User: The target is a phage tail protein from Enterobacterales.

Target sequence: MNDLKSRLLAPEQSQHPVTILGTEVFIRRLTAFELEEYDEQQSQLRANNNSLGMAMSTAAFILSALVDESGQPAQNLPTPDEVLKARSNASLLEALQIIQRHSWGSLEEAKKN

Starting minibinder sequence: SLSELFQALNLARDARDTYIMLAFSLPDSDSKSKKIKEKAEKIIKEIEEVIKKIKKAIKKIEQ

A model of the two together, with the target as the first chain:
Amino acid sequence: MNDLKSRLLAPEQSQHPVTILGTEVFIRRLTAFELEEYDEQQSQLRANNNSLGMAMSTAAFILSALVDESGQPAQNLPTPDEVLKARSNASLLEALQIIQRHSWGSLEEAKKN
Amino acid sequence: SLSELFQALNLARDARDTYIMLAFSLPDSDSKSKKIKEKAEKIIKEIEEVIKKIKKAIKKIEQ
């Protein structure tokens, strides 16, 4: 568990408190691979003209970023369908922006301190 | 610069996601709404091409 490879691959400690979807939660930083996978999934769904699938993928992406206060996957989450039915487009878009920018860090966020 | 490319990528994703939600919110039962949905899907395709170009430029710099 303590070899160099294991330490380099250890998950980042990224339980960041935030308010999204009207709720105080913790989010993690997604890996570059996970952000790329989301983009690819959107592209594939669009190529098949699957608007519902694209919206479901967006909701699922938001949910996948939620963790508990210890950084473990959050429990008792709604389904993507339930999220789409319960939340406005504005709330969903705000959540996406927060998660993606937290995962990459914006230059503006870095400069604030 | 690399930071400007990441900022552009975030903006392109924001725009794409906006049109995804627009297309999802429009009913299929109305011909006018269906046409707007089709236009949104075309715009999403164009944004996806922009995203690909930005990612390619980022990879070029990181190499």

Reply: All structures and binding changes discussed here are computed predictions, not experimental observations.

User: What does the first step, L9W/K45S in the binder, do?

Reply: The pair is predicted to be deleterious. In the starting design, L9 on the first helix rests against target W104, and K45 on the second lies against target R46. The variant cannot be placed reliably on the target, and either replacement could be responsible.

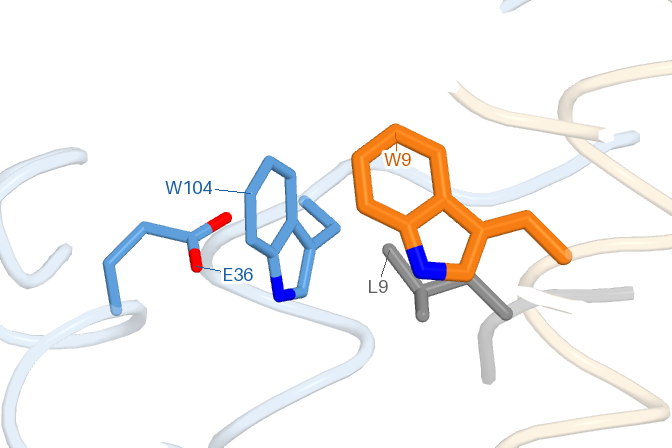
L9W is shown near target E36 and W104, with the old side chain gray, the new one orange and target residues blue. Here and below, any dashes link polar atoms that lie close in one sampled model; the text counts only contacts that most of the models share.

User: And L9W alone?

Reply: It too is predicted to be deleterious, so the starting design remains the baseline. Even with K45 intact, no dependable binding mode emerges. Tryptophan may be too bulky for the space leucine occupies beside target W104.

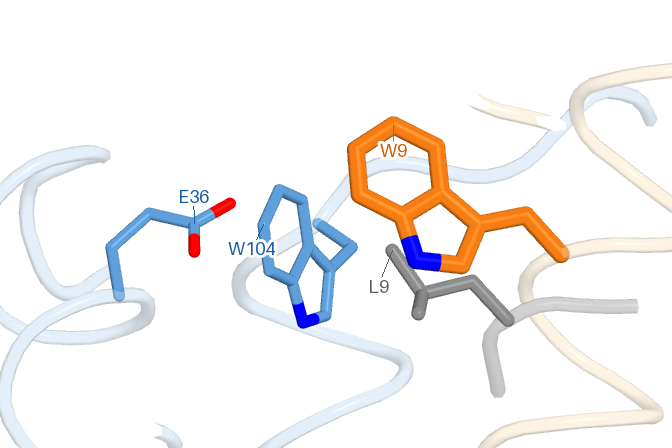
L9W is shown with target E36 and W104.

User: What about F24I?

Reply: The prediction is deleterious. F24, at the end of the first helix, sits against a hydrophobic patch of target L52, A55 and L84. With isoleucine the docking becomes uncertain, perhaps because a shorter, branched side chain cannot cover what the ring does.

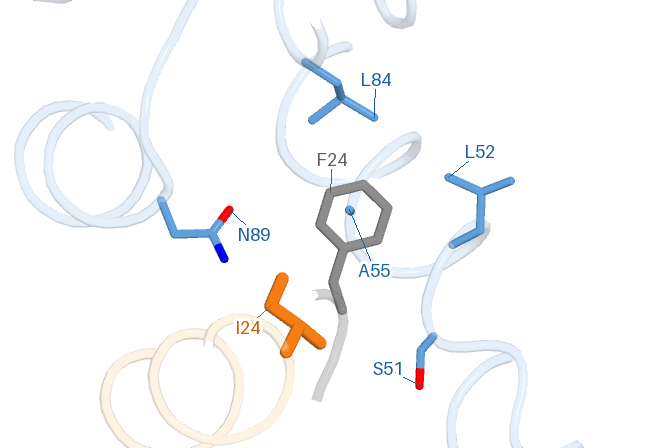
F24I is shown with target S51, L52, A55, L84 and N89.

User: How does L11F/F24M fare?

Reply: This step is predicted to be deleterious. Binder L11 only grazes target R101, whereas F24 covers the hydrophobic patch, and the variant has no trustworthy placement. A preference for a ring at position 24 would fit both replacements there, but L11F may contribute.

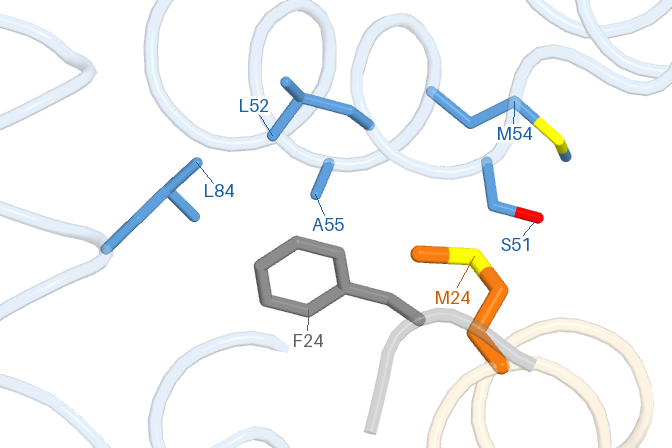
F24M is shown with target S51, L52, M54, A55 and L84.

User: What happens with I44V/K45R?

Reply: Together they are predicted to be deleterious. Both original residues lie against target R46, and the variant's contacts are uncertain. Valine offers less nonpolar surface, while arginine puts a broader positive group near R46; either could matter.

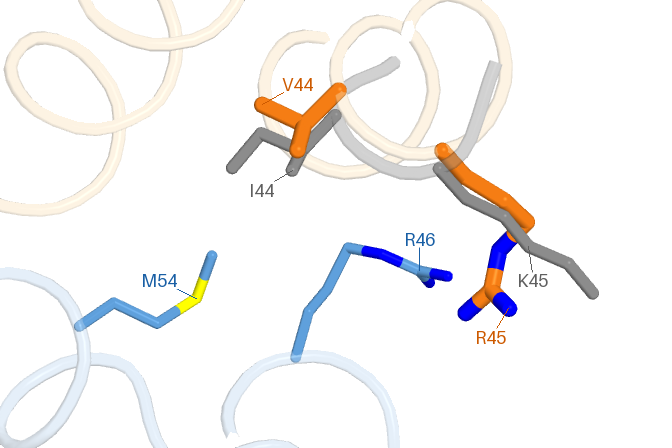
I44V/K45R is shown with target R46 and M54.

User: And R13V?

Reply: Valine here is predicted to be deleterious. Binder R13 forms a salt bridge with target D39 and lies along Q100 and W104. Valine has neither its charge nor its reach, which may be why no convincing complex forms.

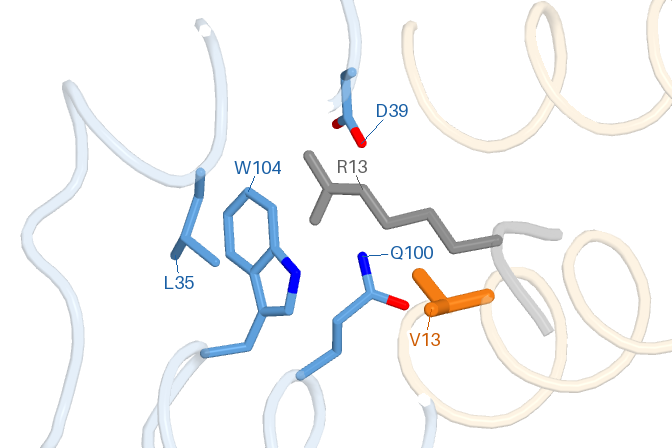
R13V is shown with target L35, D39, Q100 and W104.

User: What does D14E do?

Reply: It is predicted to be beneficial and becomes part of the baseline. On the first helix, D14 touches target Q97 and forms a salt bridge with R101. E14 keeps that bridge, while binder R13, D17 and T18 gain close contacts with target D39, Y38 and L93, respectively. The extra methylene may preserve the charge pair while letting the helix settle better.

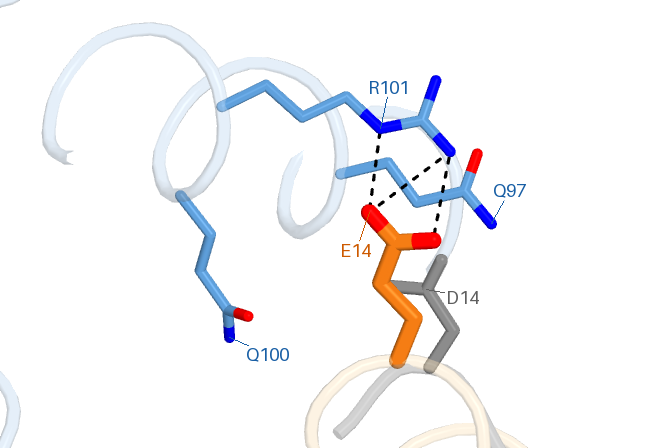
D14E is shown with target Q97, Q100 and R101.

User: How about E41K?

Reply: This charge reversal is predicted to be beneficial, making the baseline D14E/E41K. E41, on the second helix, hydrogen-bonds to target S51 in the starting design but only brushes it once D14E is present. K41 hydrogen-bonds to both target N49 and S51, and binder I44 gains contact with target M54. Lysine's length and hydrogen-donating tip probably suit this polar spot.

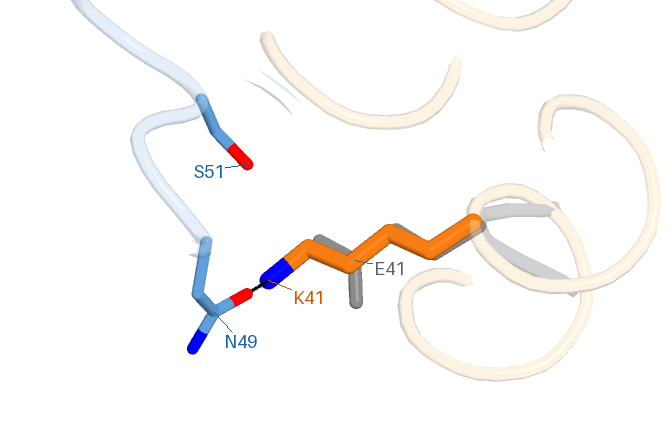
E41K is shown with target N49 and S51.

User: What comes of N10H?

Reply: It is predicted to be strongly deleterious. Both side chains touch target W104 from the first helix, but with histidine the binder shifts. Binder E14 gains contacts with target R101 and W104, while binder D17 loses its hydrogen bonds to target Y38 and Q100. Binder R16 also approaches the like-charged target R46. The larger ring may displace the helix at a cost these gains cannot repay.

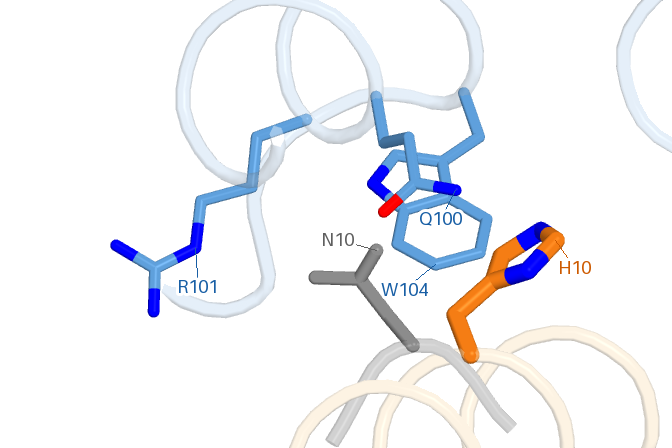
N10H is shown with target Q100, R101 and W104.

User: And N10H/D17N?

Reply: That combination is also predicted to be strongly deleterious. In the baseline, N10 touches target W104, and D17 hydrogen-bonds to target Y38 and Q100 while resting against L96. The variant cannot be docked with confidence. Since N10H is costly alone, this says little about D17N.

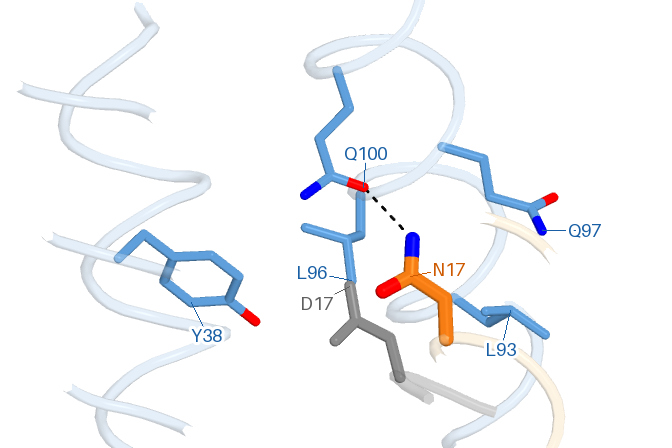
D17N is shown with target Y38, L93, L96, Q97 and Q100.

User: What about R16H?

Reply: A strongly deleterious effect is predicted. R16, on the first helix, lies against target D39 and forms a salt bridge with it. Histidine is shorter and mostly uncharged, so loss of that pairing could explain why the binder's position becomes uncertain.

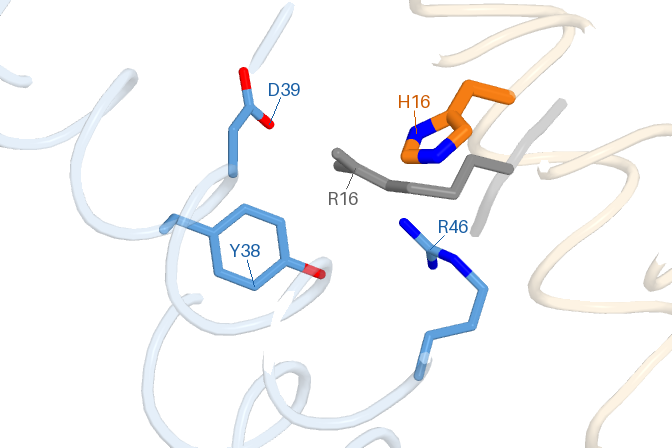
R16H is shown with target Y38, D39 and R46.

User: How does I20T do?

Reply: Threonine is predicted to be strongly deleterious. I20, on the first helix, nestles against target Q42 and M54, and the variant finds no well-defined placement. A smaller, more polar side chain is probably a poor partner for the target methionine.

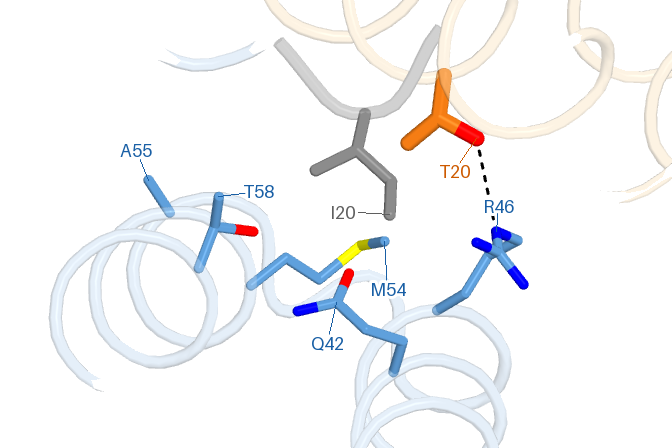
I20T is shown with target Q42, R46, M54, A55 and T58.

User: What is the effect of R13K?

Reply: It is predicted to be strongly deleterious. Binder R13 pairs with target D39 in this baseline, and lysine yields no reliable complex despite keeping the charge. Taken with R13V, this suggests the position depends on arginine's reach or its flat guanidinium group, which can donate several hydrogen bonds.

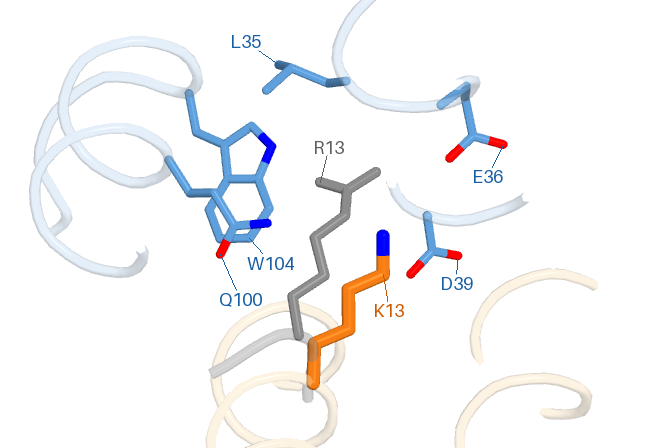
R13K is shown with target L35, E36, D39, Q100 and W104.

User: And F6R?

Reply: This replacement is predicted to be deleterious. Near the start of the first helix, arginine touches target W104 just as phenylalanine does, and binder Q7 gains contact with target L107. These contacts do not explain the decline.

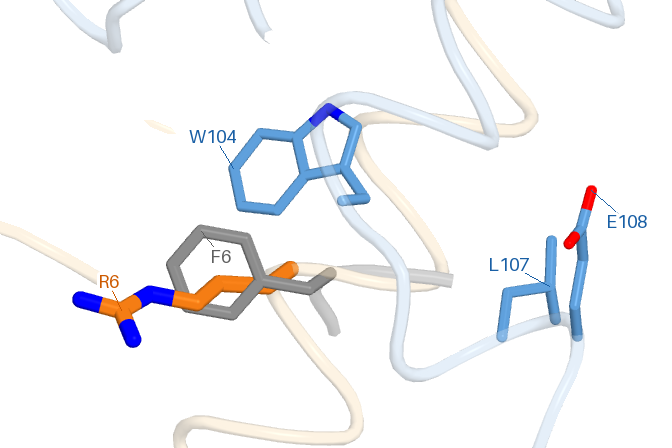
F6R is shown with target W104, L107 and E108.

User: What does I44W give?

Reply: The prediction is strongly deleterious. Binder I44 fits against target R46 and M54, and with tryptophan no credible arrangement emerges. The indole may be too large for that space.

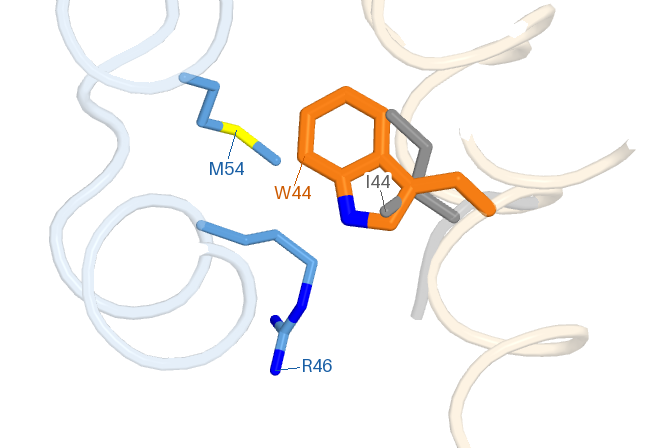
I44W is shown laid onto the baseline's pose, with target R46 and M54.

User: How about Q7M/E14R?

Reply: The pair is predicted to be strongly deleterious. Binder Q7 only skims target W104, while E14 touches target Q97 and forms the salt bridge with R101. The variant's placement is unresolved. Repulsion between the new arginine and target R101 is plausible, but this step does not separate the replacements.

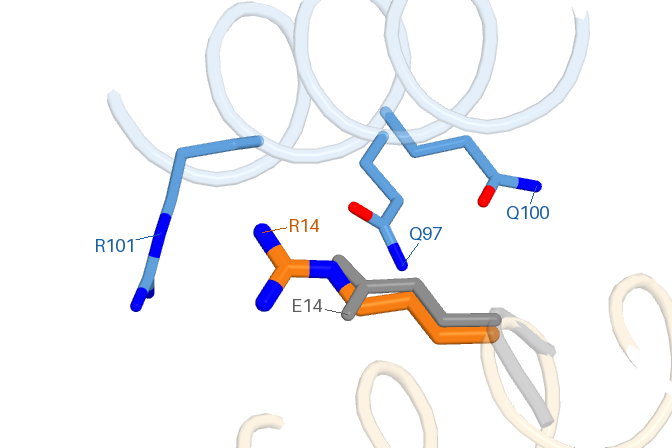
E14R is shown with target Q97, Q100 and R101.

User: What happens with D17N/S25G?

Reply: This step is predicted to be beneficial, and both replacements join the baseline. Binder N17 keeps the contact with target L96 and the hydrogen bond to Q100, but trades Y38 for Q97. Position 25, in the binder's loop, has only a glancing contact with target N89 before and after.

The binder also shifts. Its R13 comes against target W104, and its E14 gains contact with target R101 and a backbone-mediated hydrogen bond with Q97. Binder R13, T18 and I20 lose close contacts with target D39, L93 and Q42, respectively. An amide that both donates and accepts hydrogen bonds may suit the target glutamines, and glycine may ease the turn, but neither replacement can be credited alone.

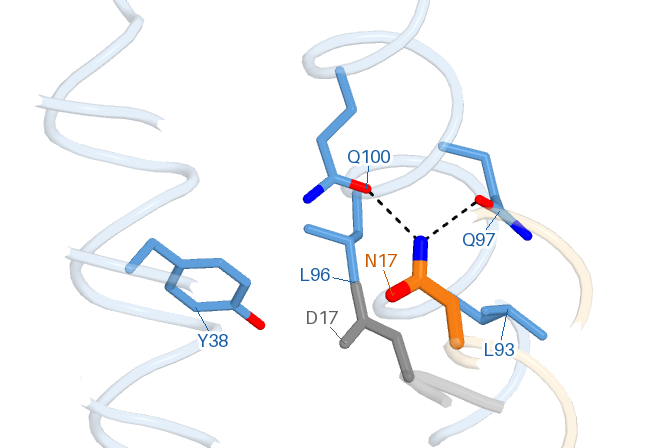
D17N is shown with target Y38, L93, L96, Q97 and Q100.

User: Which design comes out best overall?

Reply: The one carrying D14E/D17N/S25G/E41K, a combination predicted to be strongly beneficial relative to the start. Its interface is modelled with confidence.

Final sequence: SLSELFQALNLAREARNTYIMLAFGLPDSDSKSKKIKEKAKKIIKEIEEVIKKIKKAIKKIEQ

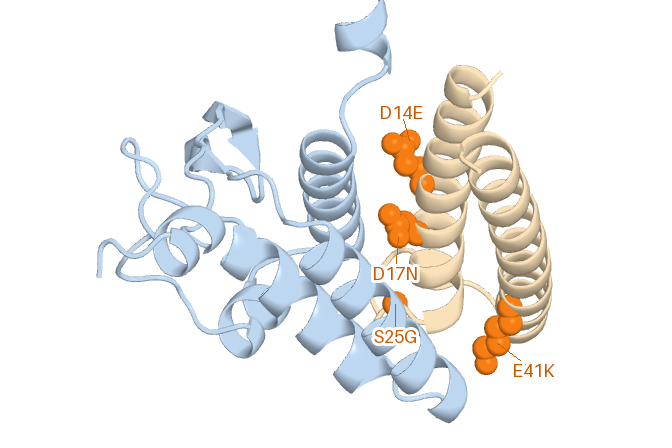
The whole final complex is shown with the target pale blue, the binder pale orange and side chains differing from the start as orange spheres.

User: What does this target want from a binder?

Reply: The predictions favor a first helix with a polar middle and a hydrophobic end. In the middle, they favor arginines at 13 and 16, which pair with target E36 and D39 in the final model, and glutamate at 14 for target R101. Asparagine at 17 links target Q97 and Q100, though it is supported only alongside glycine at 25. Binder N10 and R13 lie against target W104.

At the hydrophobic end, binder I20 meets target R46, M21 meets target N89 and L93, and the F24 ring meets target R46 and M54. Binder L26, in the loop, now covers target L52 and A55.

The second helix contributes a medium-sized hydrophobic side chain at 44, plus salt bridges from E48 to target R46 and from K55 to target E36. Lysine at 41 is favored when introduced, although it is not among the final model's main contacts.

The predictions argue against larger rings at binder positions 9, 10 and 44, a small polar residue at 20, and giving up phenylalanine at 6 or 24. They also disfavor replacing R13 or R16, even with lysine at 13, and, less certainly, placing a positive charge opposite target R101.